Student: The target is an SH3 domain-containing protein from Sphingomonadales, possibly just one domain of it: MRLADRVFAPHYAAPVLMVVSRATALRAARESDSDVRTGLVPGDVFEVFELAGGNAWGKAPGCGLVGYLDETALVRASS

The starting binder is a nanobody: QVQLVESGGGLVQAGGSLRLSCVVSGSISDYKFIGWYRQAPGKQRELVAAILTGGALVYVDSVKGRFTISKDNAKKTVYLQMNSLKPEDTADYFCNLRFDDYKGDQVWGQGTQVTVSS

A model of the two together, with the target as the first chain:
């Protein structure tokens, strides 16, 4: 039996494609004062794995970094 | 080198409409991101609307239902149809094109001013 790695594996999360609408910080943790990994600017794409507690957790494919940002700085893309 | 020229701005009363145009000196079909931005005095430039690779559309909440982004590849032109304009839409509006999803090569226009009076 293959042990499902679902608790720690991102393959159970279908990313939602979003776009940064205003300058914001990609942070290391959920807390608003946690370390900034990079700045994101309007137009940057962000792949969201989870929206919770006012944060988006996801990946910035432009720089390859994963982190948390203020969800109000993101807008959904429609197809 | 690709150049962008925005036009269609002006003074309009609240509730009115404007159509912004962004004429591109080269083909627009290969860009991964086509966007309209705006900047009001004393504020940061913000995204308004965008067309992503694959045709997905993006609108910020403050303009949903009022603004429509579109493009015409044959005319090398990007449009922003702006309806039900409000004084808070007053800003310089800029067209932006990017070749990839990264902060690589991108092109900006000079902007066109939109002023919405009450």

Where is the site?

Tutor: It includes the target's strand residues Leu17, Val19, Val20, Gly39, Leu40, Gly43, Asp44, Val45, Val75 and Arg76, and its loop residues Ser21, Ala23, Val41, Pro42, Pro61, Gly62, Ala77, Ser78 and Ser79. Numbering is sequential along each chain, not an antibody scheme. Every structure and binding effect here is computed, not measured.

Student: The first trial makes the substitutions L52E and L57T in CDR2. The start has no reliable pose, so neither leucine has known contacts. What is the impact on binding?

Tutor: Predicted binding decreases. There is still no dependable pose, so contacts cannot explain why. The start remains the working design.

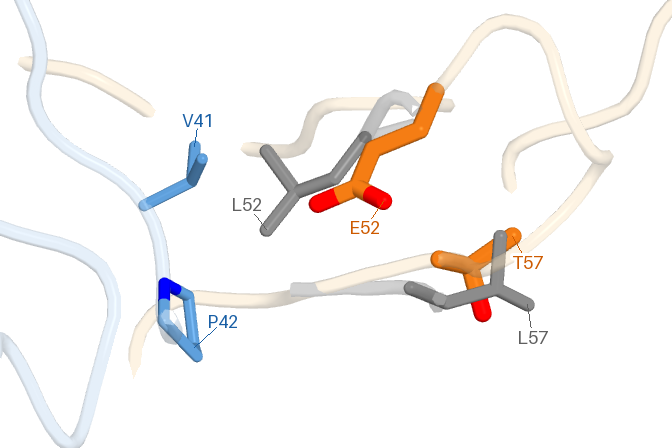
L52E and L57T near target Val41 and Pro42, with the old binder laid onto the new pose; old side chains are gray, new ones orange and target residues blue. Dashes in these pictures mark polar contacts in a single prediction; the text counts only contacts that most of the models share.

Student: Next come A56R in CDR2 and K103R in CDR3, again without known contacts. Is predicted binding weaker or stronger?

Tutor: Most likely stronger, by the prediction, and both are carried forward. A pose emerges, with binder Arg56 against target Ser78, and binder Arg103 lying on target Val41 and Asp44 and forming a salt bridge with the latter. Arginine's broad charged tip suits a carboxylate, though either substitution could be responsible.

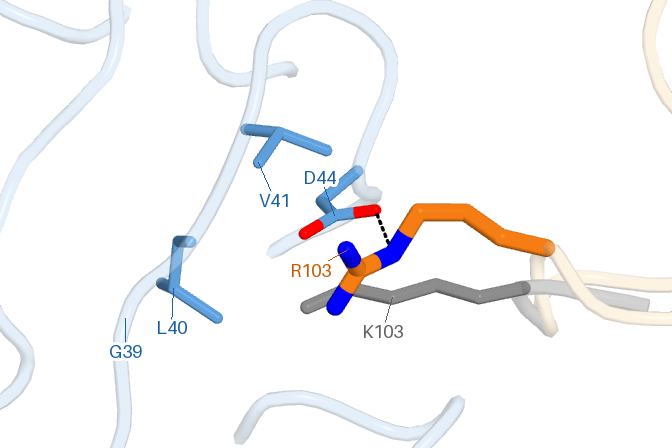
K103R with target Gly39, Leu40, Val41 and Asp44.

Student: Binder Ile28 in CDR1 has no steady contact, and Asp101 in CDR3 rests on target Val45. Would I28V with D101E impair recognition?

Tutor: No, predicted recognition stays steady, and neither is kept. Val28 also makes no steady contact, and Glu101 only grazes Val45. Binder Arg103 gains a hydrogen bond to the target's Gly39 backbone, with no evident net benefit.

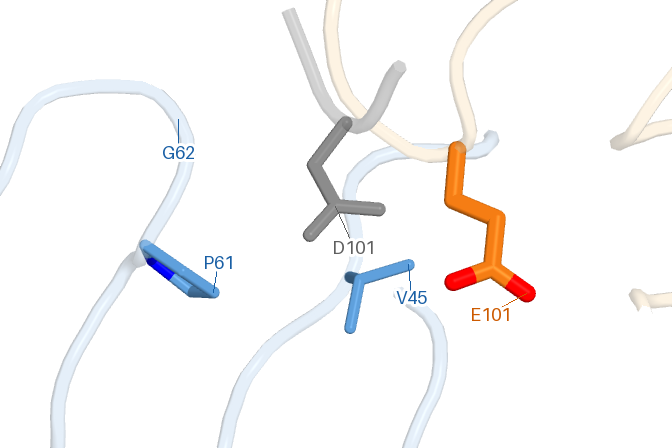
D101E with target Val45, Pro61 and Gly62.

Student: Binder Leu52 sits on target Val19, and Leu57 hydrogen-bonds through its backbone to target Ser78. In which direction do L52V and L57I push binding?

Tutor: Nowhere much, in the model, so the leucines stay. Val52 only brushes target Leu17, Val19 and Ala77, and binder Tyr37 and Leu47 lose some packing. Ile57 keeps the backbone-to-backbone bond, which may help explain the tolerance.

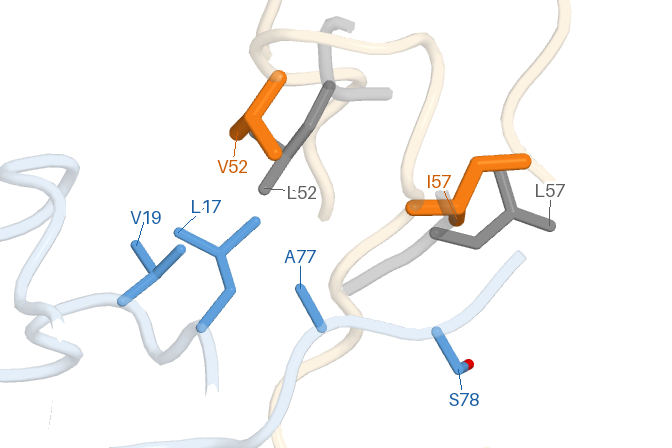
L52V and L57I with target Leu17, Val19, Ala77 and Ser78.

Student: Binder Arg98 in CDR3 hydrogen-bonds to the backbone of target Gly43. What does R98S do?

Tutor: Predicted binding falls and the pose becomes uncertain, so Arg98 stays. Serine is probably too short to reach that backbone.

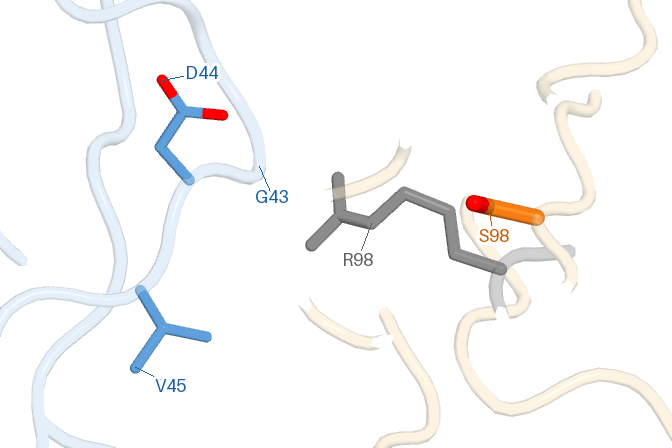
R98S with target Gly43, Asp44 and Val45.

Student: Binder Phe33 in CDR1 lies against target Gly43. Is F33L predicted to bind more weakly or more strongly?

Tutor: Much more strongly, by the prediction, and it joins the working design. Leu33 touches both Val19 and Gly43. Binder Arg98 gains packing on Gly43 and a salt bridge with target Asp44, and binder Asp101 meets target Pro61, although Tyr37 loses a hydrogen bond and Arg103 some packing. The smaller, flexible side chain plausibly lets the surfaces settle together.

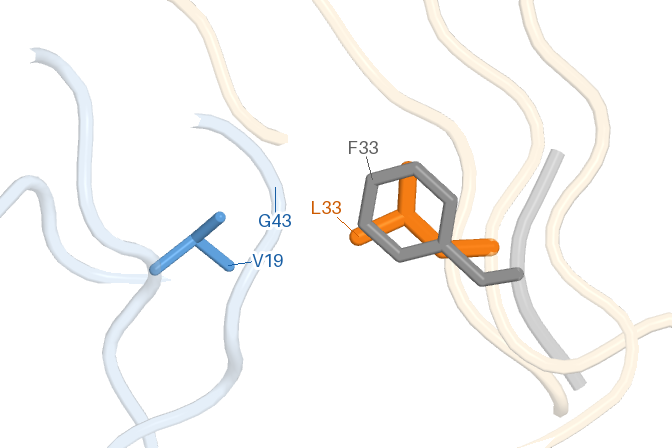
F33L with target Val19 and Gly43.

Student: Leu33 has those two contacts, while binder Arg103 engages target Gly39, Val41 and Asp44. Suppose I say L33A with R103S impairs recognition. True?

Tutor: True, and severely in the model, which no longer places the binder reliably. Both are rejected. Shortening these side chains presumably removes hydrophobic packing and a salt bridge at once, so the blame cannot be divided.

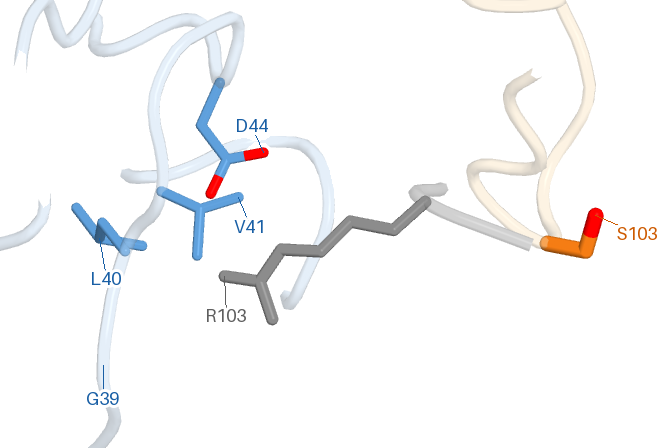
R103S with target Gly39, Leu40, Val41 and Asp44, the variant laid onto the earlier design's pose.

Student: Binder Thr53 in CDR2 has no steady contact. Which way does T53S move binding?

Tutor: Predicted binding stays put, and Thr53 remains. Serine makes no steady contact either, so the lost methyl seems unimportant, even though neighbouring Leu52 slips off target Val19.

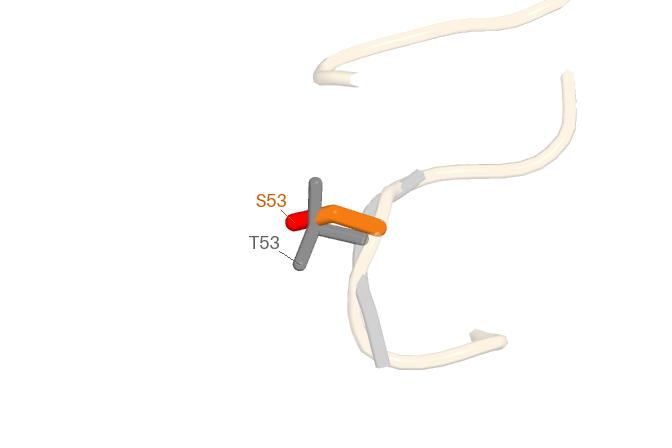
T53S, with no target residue near enough to draw.

Student: Binder Arg98 holds target Gly43 and Asp44, and Tyr102 in CDR3 rests on target Gly62. What is the effect of R98Y with Y102V?

Tutor: Computed binding drops sharply, with no trustworthy pose, and both are discarded. Tyrosine cannot supply arginine's positive charge, a likely cause, although Val102 may contribute.

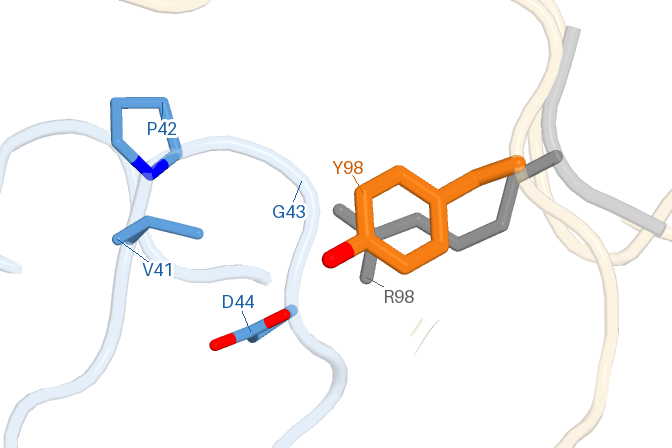
R98Y with target Val41, Pro42, Gly43 and Asp44, the variant laid onto the earlier design's pose.

Student: Binder Val58 in CDR2 touches target Val19, Val75 and Ala77, while Asp100 in CDR3 has no steady partner. Is modelled binding weaker or stronger with V58A and D100T?

Tutor: Stronger is the prediction, and both enter the working design. Ala58 touches only Ala77, which binder Leu52 now reaches too, and Thr100 has no steady contact. Leu33 leaves Gly43, and Leu57 loses one bond to Ser78. A smaller residue 58 may allow a closer fit, but removing the charge at 100 could also matter.

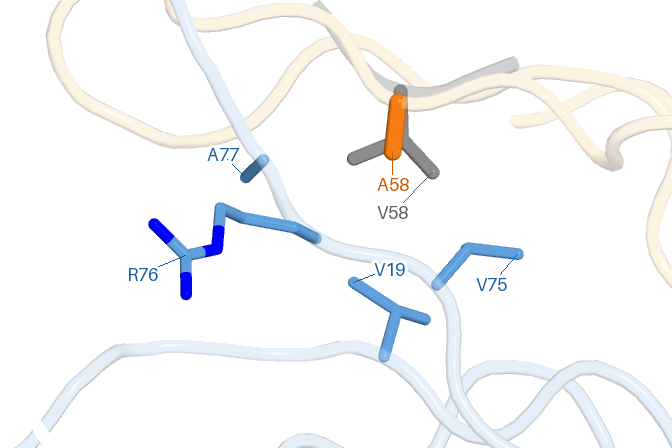
V58A with target Val19, Val75, Arg76 and Ala77.

Student: Binder Leu52 now covers target Leu17, Val19 and Ala77, and Arg103 still engages Gly39, Val41 and Asp44. Is it true that L52P with R103Y impairs recognition?

Tutor: Yes, predicted recognition suffers greatly and no reliable pose remains, so neither is kept. Proline may distort CDR2, and tyrosine cannot form the salt bridge. Either could be enough.

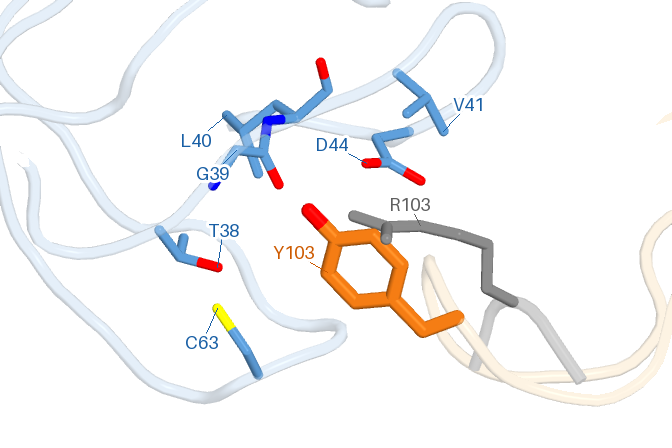
R103Y with target Thr38, Gly39, Leu40, Val41, Asp44 and Cys63, the variant laid onto the earlier design's pose.

Student: Binder Leu57 pairs its backbone with target Ser78, and Tyr102 now lacks a steady contact. Where do L57E and Y102H push binding?

Tutor: Neither up nor down in the model, and the working design is unchanged. Glu57 keeps the pairing and adds another bond to Ser78, while His102 skims target Gly62. A main-chain bond can probably accommodate quite different side chains.

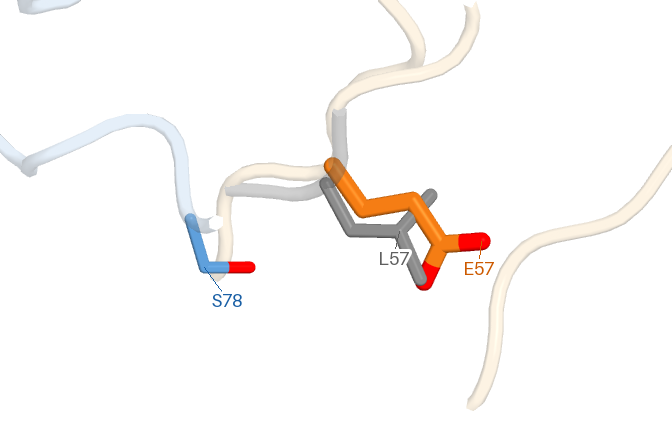
L57E with target Ser78.

Student: Binder Lys32 in CDR1 just grazes target Val45, and Asp105 in CDR3 has no steady contact. What is the impact of K32L with D105N?

Tutor: Predicted binding decreases, so both are dropped. Leu32 does settle on Val45, Asn105 stays free, and binder Arg98 gains contacts. But binder Asp101 loses target Pro61, and Arg103 loses Gly39 and Val41. The new packing may come at the cost of CDR3's placement.

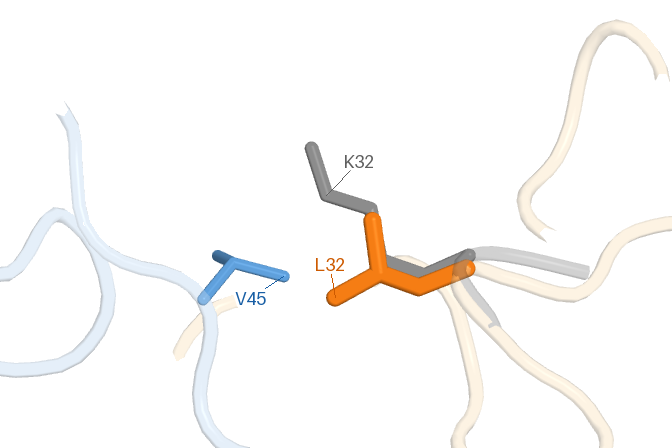
K32L with target Val45.

Student: Binder Asp101 rests on target Pro61. Is D101T expected to bind more weakly or more strongly?

Tutor: More weakly, the prediction suggests, so Asp101 stays. Thr101 instead lies on target Val45 and pairs with its backbone, while binder Tyr102 reaches target Thr38 and Leu40. These added contacts do not explain the decline.

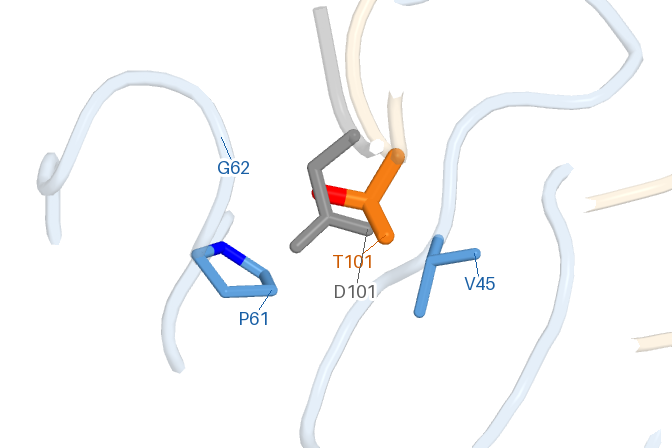
D101T with target Val45, Pro61 and Gly62.

Student: Binder Tyr59 in CDR2 has only a glancing contact with target Val75. Y59R would impair recognition: true?

Tutor: Not true; modelled recognition holds steady, and Tyr59 is retained. Arg59 is just as marginal. Binder Leu33 and Arg98 gain contacts while Ala58 loses its own, shifts that apparently cancel.

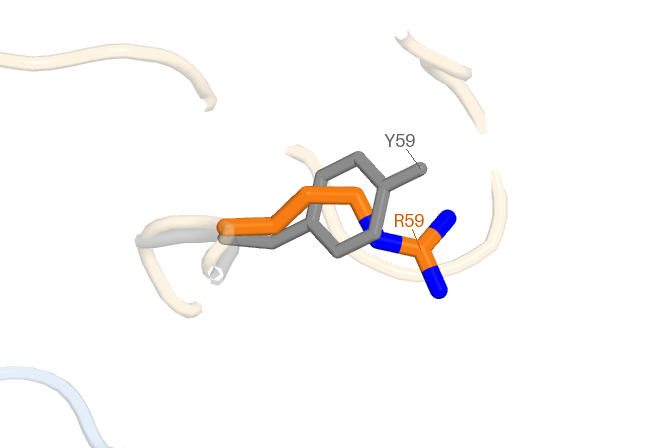
Y59R, with no target residue near enough to draw.

Student: Binder Ala58 touches target Ala77, and Asp101 touches target Pro61. In which direction do A58R and D101S take binding?

Tutor: Steeply downward in the prediction, and neither is kept. Arg58 spreads over target Val75, Arg76 and Ala77, but binder Leu52 loses Ala77 and Arg56 loses Ala77 and Ser78. Ser101 makes only faint contacts. Arginine may wedge CDR2 away and brings like charges together, though serine could share the blame.

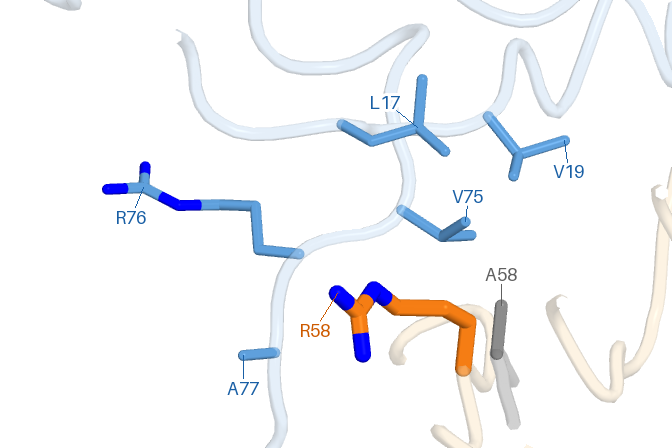
A58R with target Leu17, Val19, Val75, Arg76 and Ala77.

Student: Back to binder Lys32 and its light touch on target Val45. What does K32A do?

Tutor: Computed binding falls greatly, so lysine stays. Ala32 has no steady contact and, despite gains by binder Leu33 and Arg98, Asp101 and Arg103 lose the same contacts as in the Leu32 variant. That suggests Lys32 helps position CDR3 indirectly.

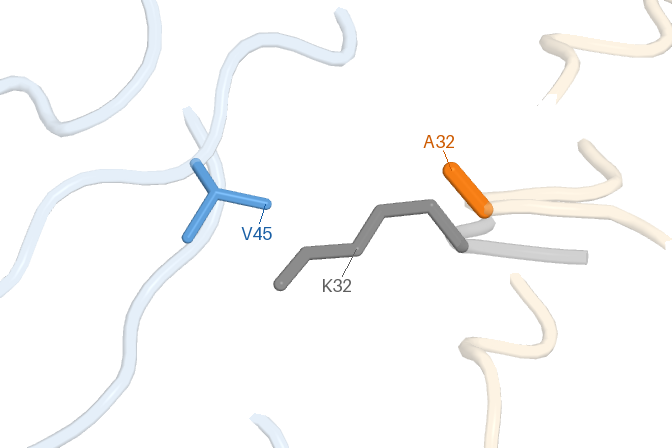
K32A with target Val45.

Student: Binder Leu33 sits on target Val19, and Leu57 pairs with the target's Ser78 backbone. Is computed binding weaker or stronger with L33F and L57I?

Tutor: Far weaker, the model suggests, and both are rejected. Ile57 keeps the pairing, but Phe33 touches Gly43 instead of Val19. In the binder's framework, Tyr37 gains a hydrogen bond, while Leu47 loses target Ser21 and Val60 loses target Val75. The ring is the likelier culprit, since F33L alone helped so much.

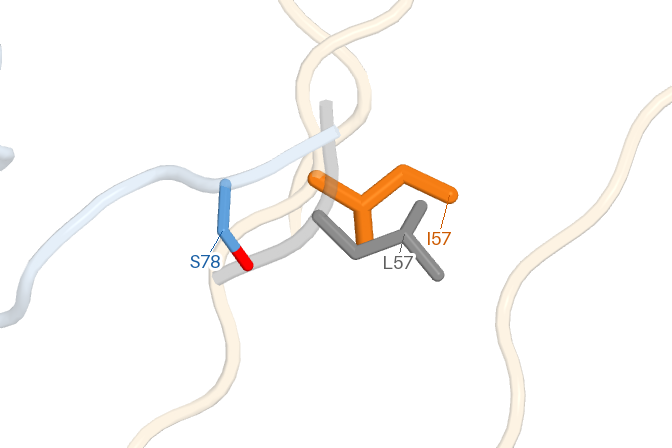
L57I with target Ser78.

Student: Binder Arg98 engages target Gly43 and Asp44, and Asp101 touches target Pro61. Would R98T with D101E impair recognition?

Tutor: Yes, predicted recognition is badly impaired, and neither is kept. Thr98 hardly reaches Gly43, and both salt bridges to Asp44 vanish, including Arg103's. Glu101 pairs with target Val45 and binder Tyr102 gains contacts, without compensating. D101E was tolerated in an earlier pair, so losing Arg98 is the likelier cause.

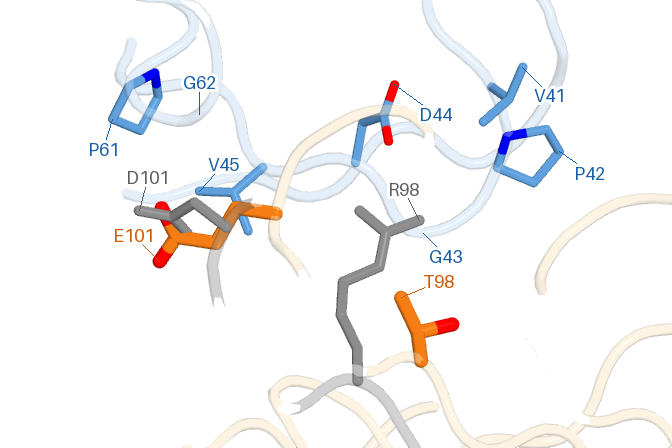
R98T and D101E with target Val41, Pro42, Gly43, Asp44, Val45, Pro61 and Gly62.

Student: Which design is best overall?

Tutor: The one carrying F33L, A56R, V58A, D100T and K103R, which has a confident modelled interface and is predicted to bind far better than the start: QVQLVESGGGLVQAGGSLRLSCVVSGSISDYKLIGWYRQAPGKQRELVAAILTGGRLAYVDSVKGRFTISKDNAKKTVYLQMNSLKPEDTADYFCNLRFTDYRGDQVWGQGTQVTVSS

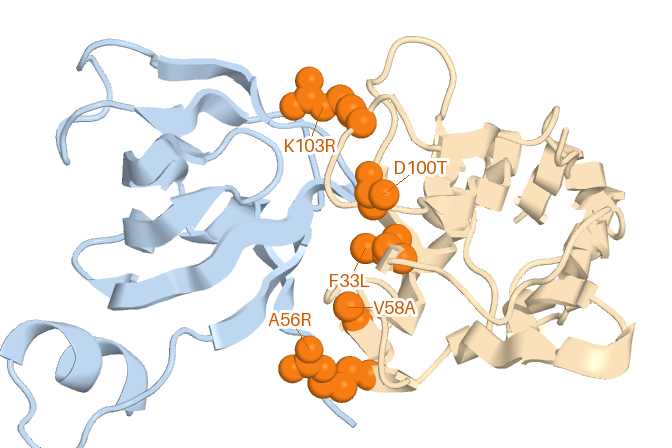
The final complex, with the target pale blue, the binder pale orange and side chains that differ from the start as orange spheres.

Student: So what does this target want from a binder?

Tutor: The predictions favor arginines at binder positions 98 and 103, both pairing with target Asp44 and bonding to the backbone at Gly43 and Gly39 respectively. They favor aliphatic side chains around target Val19, supplied by binder Leu33, Leu47 and Leu52, with Leu47 also pairing with the target's Ser21 backbone. Binder Tyr37 covers target Pro42 and Gly43, and binder Val60 covers target Val75.

Along the target's tail, Ala77 to Ser79, they favor binder Arg56, a small residue at 58 and a backbone bond from 57, whose side chain seems fairly free to vary. Binder Lys32 and Asp101 are worth keeping despite their modest contacts.

The predictions argue against replacing either CDR3 arginine with a neutral residue, against phenylalanine at 33 and, less certainly, against bulk at 58 or proline at 52. Extra contacts alone are a poor guide, since several variants gain them while their predicted binding falls.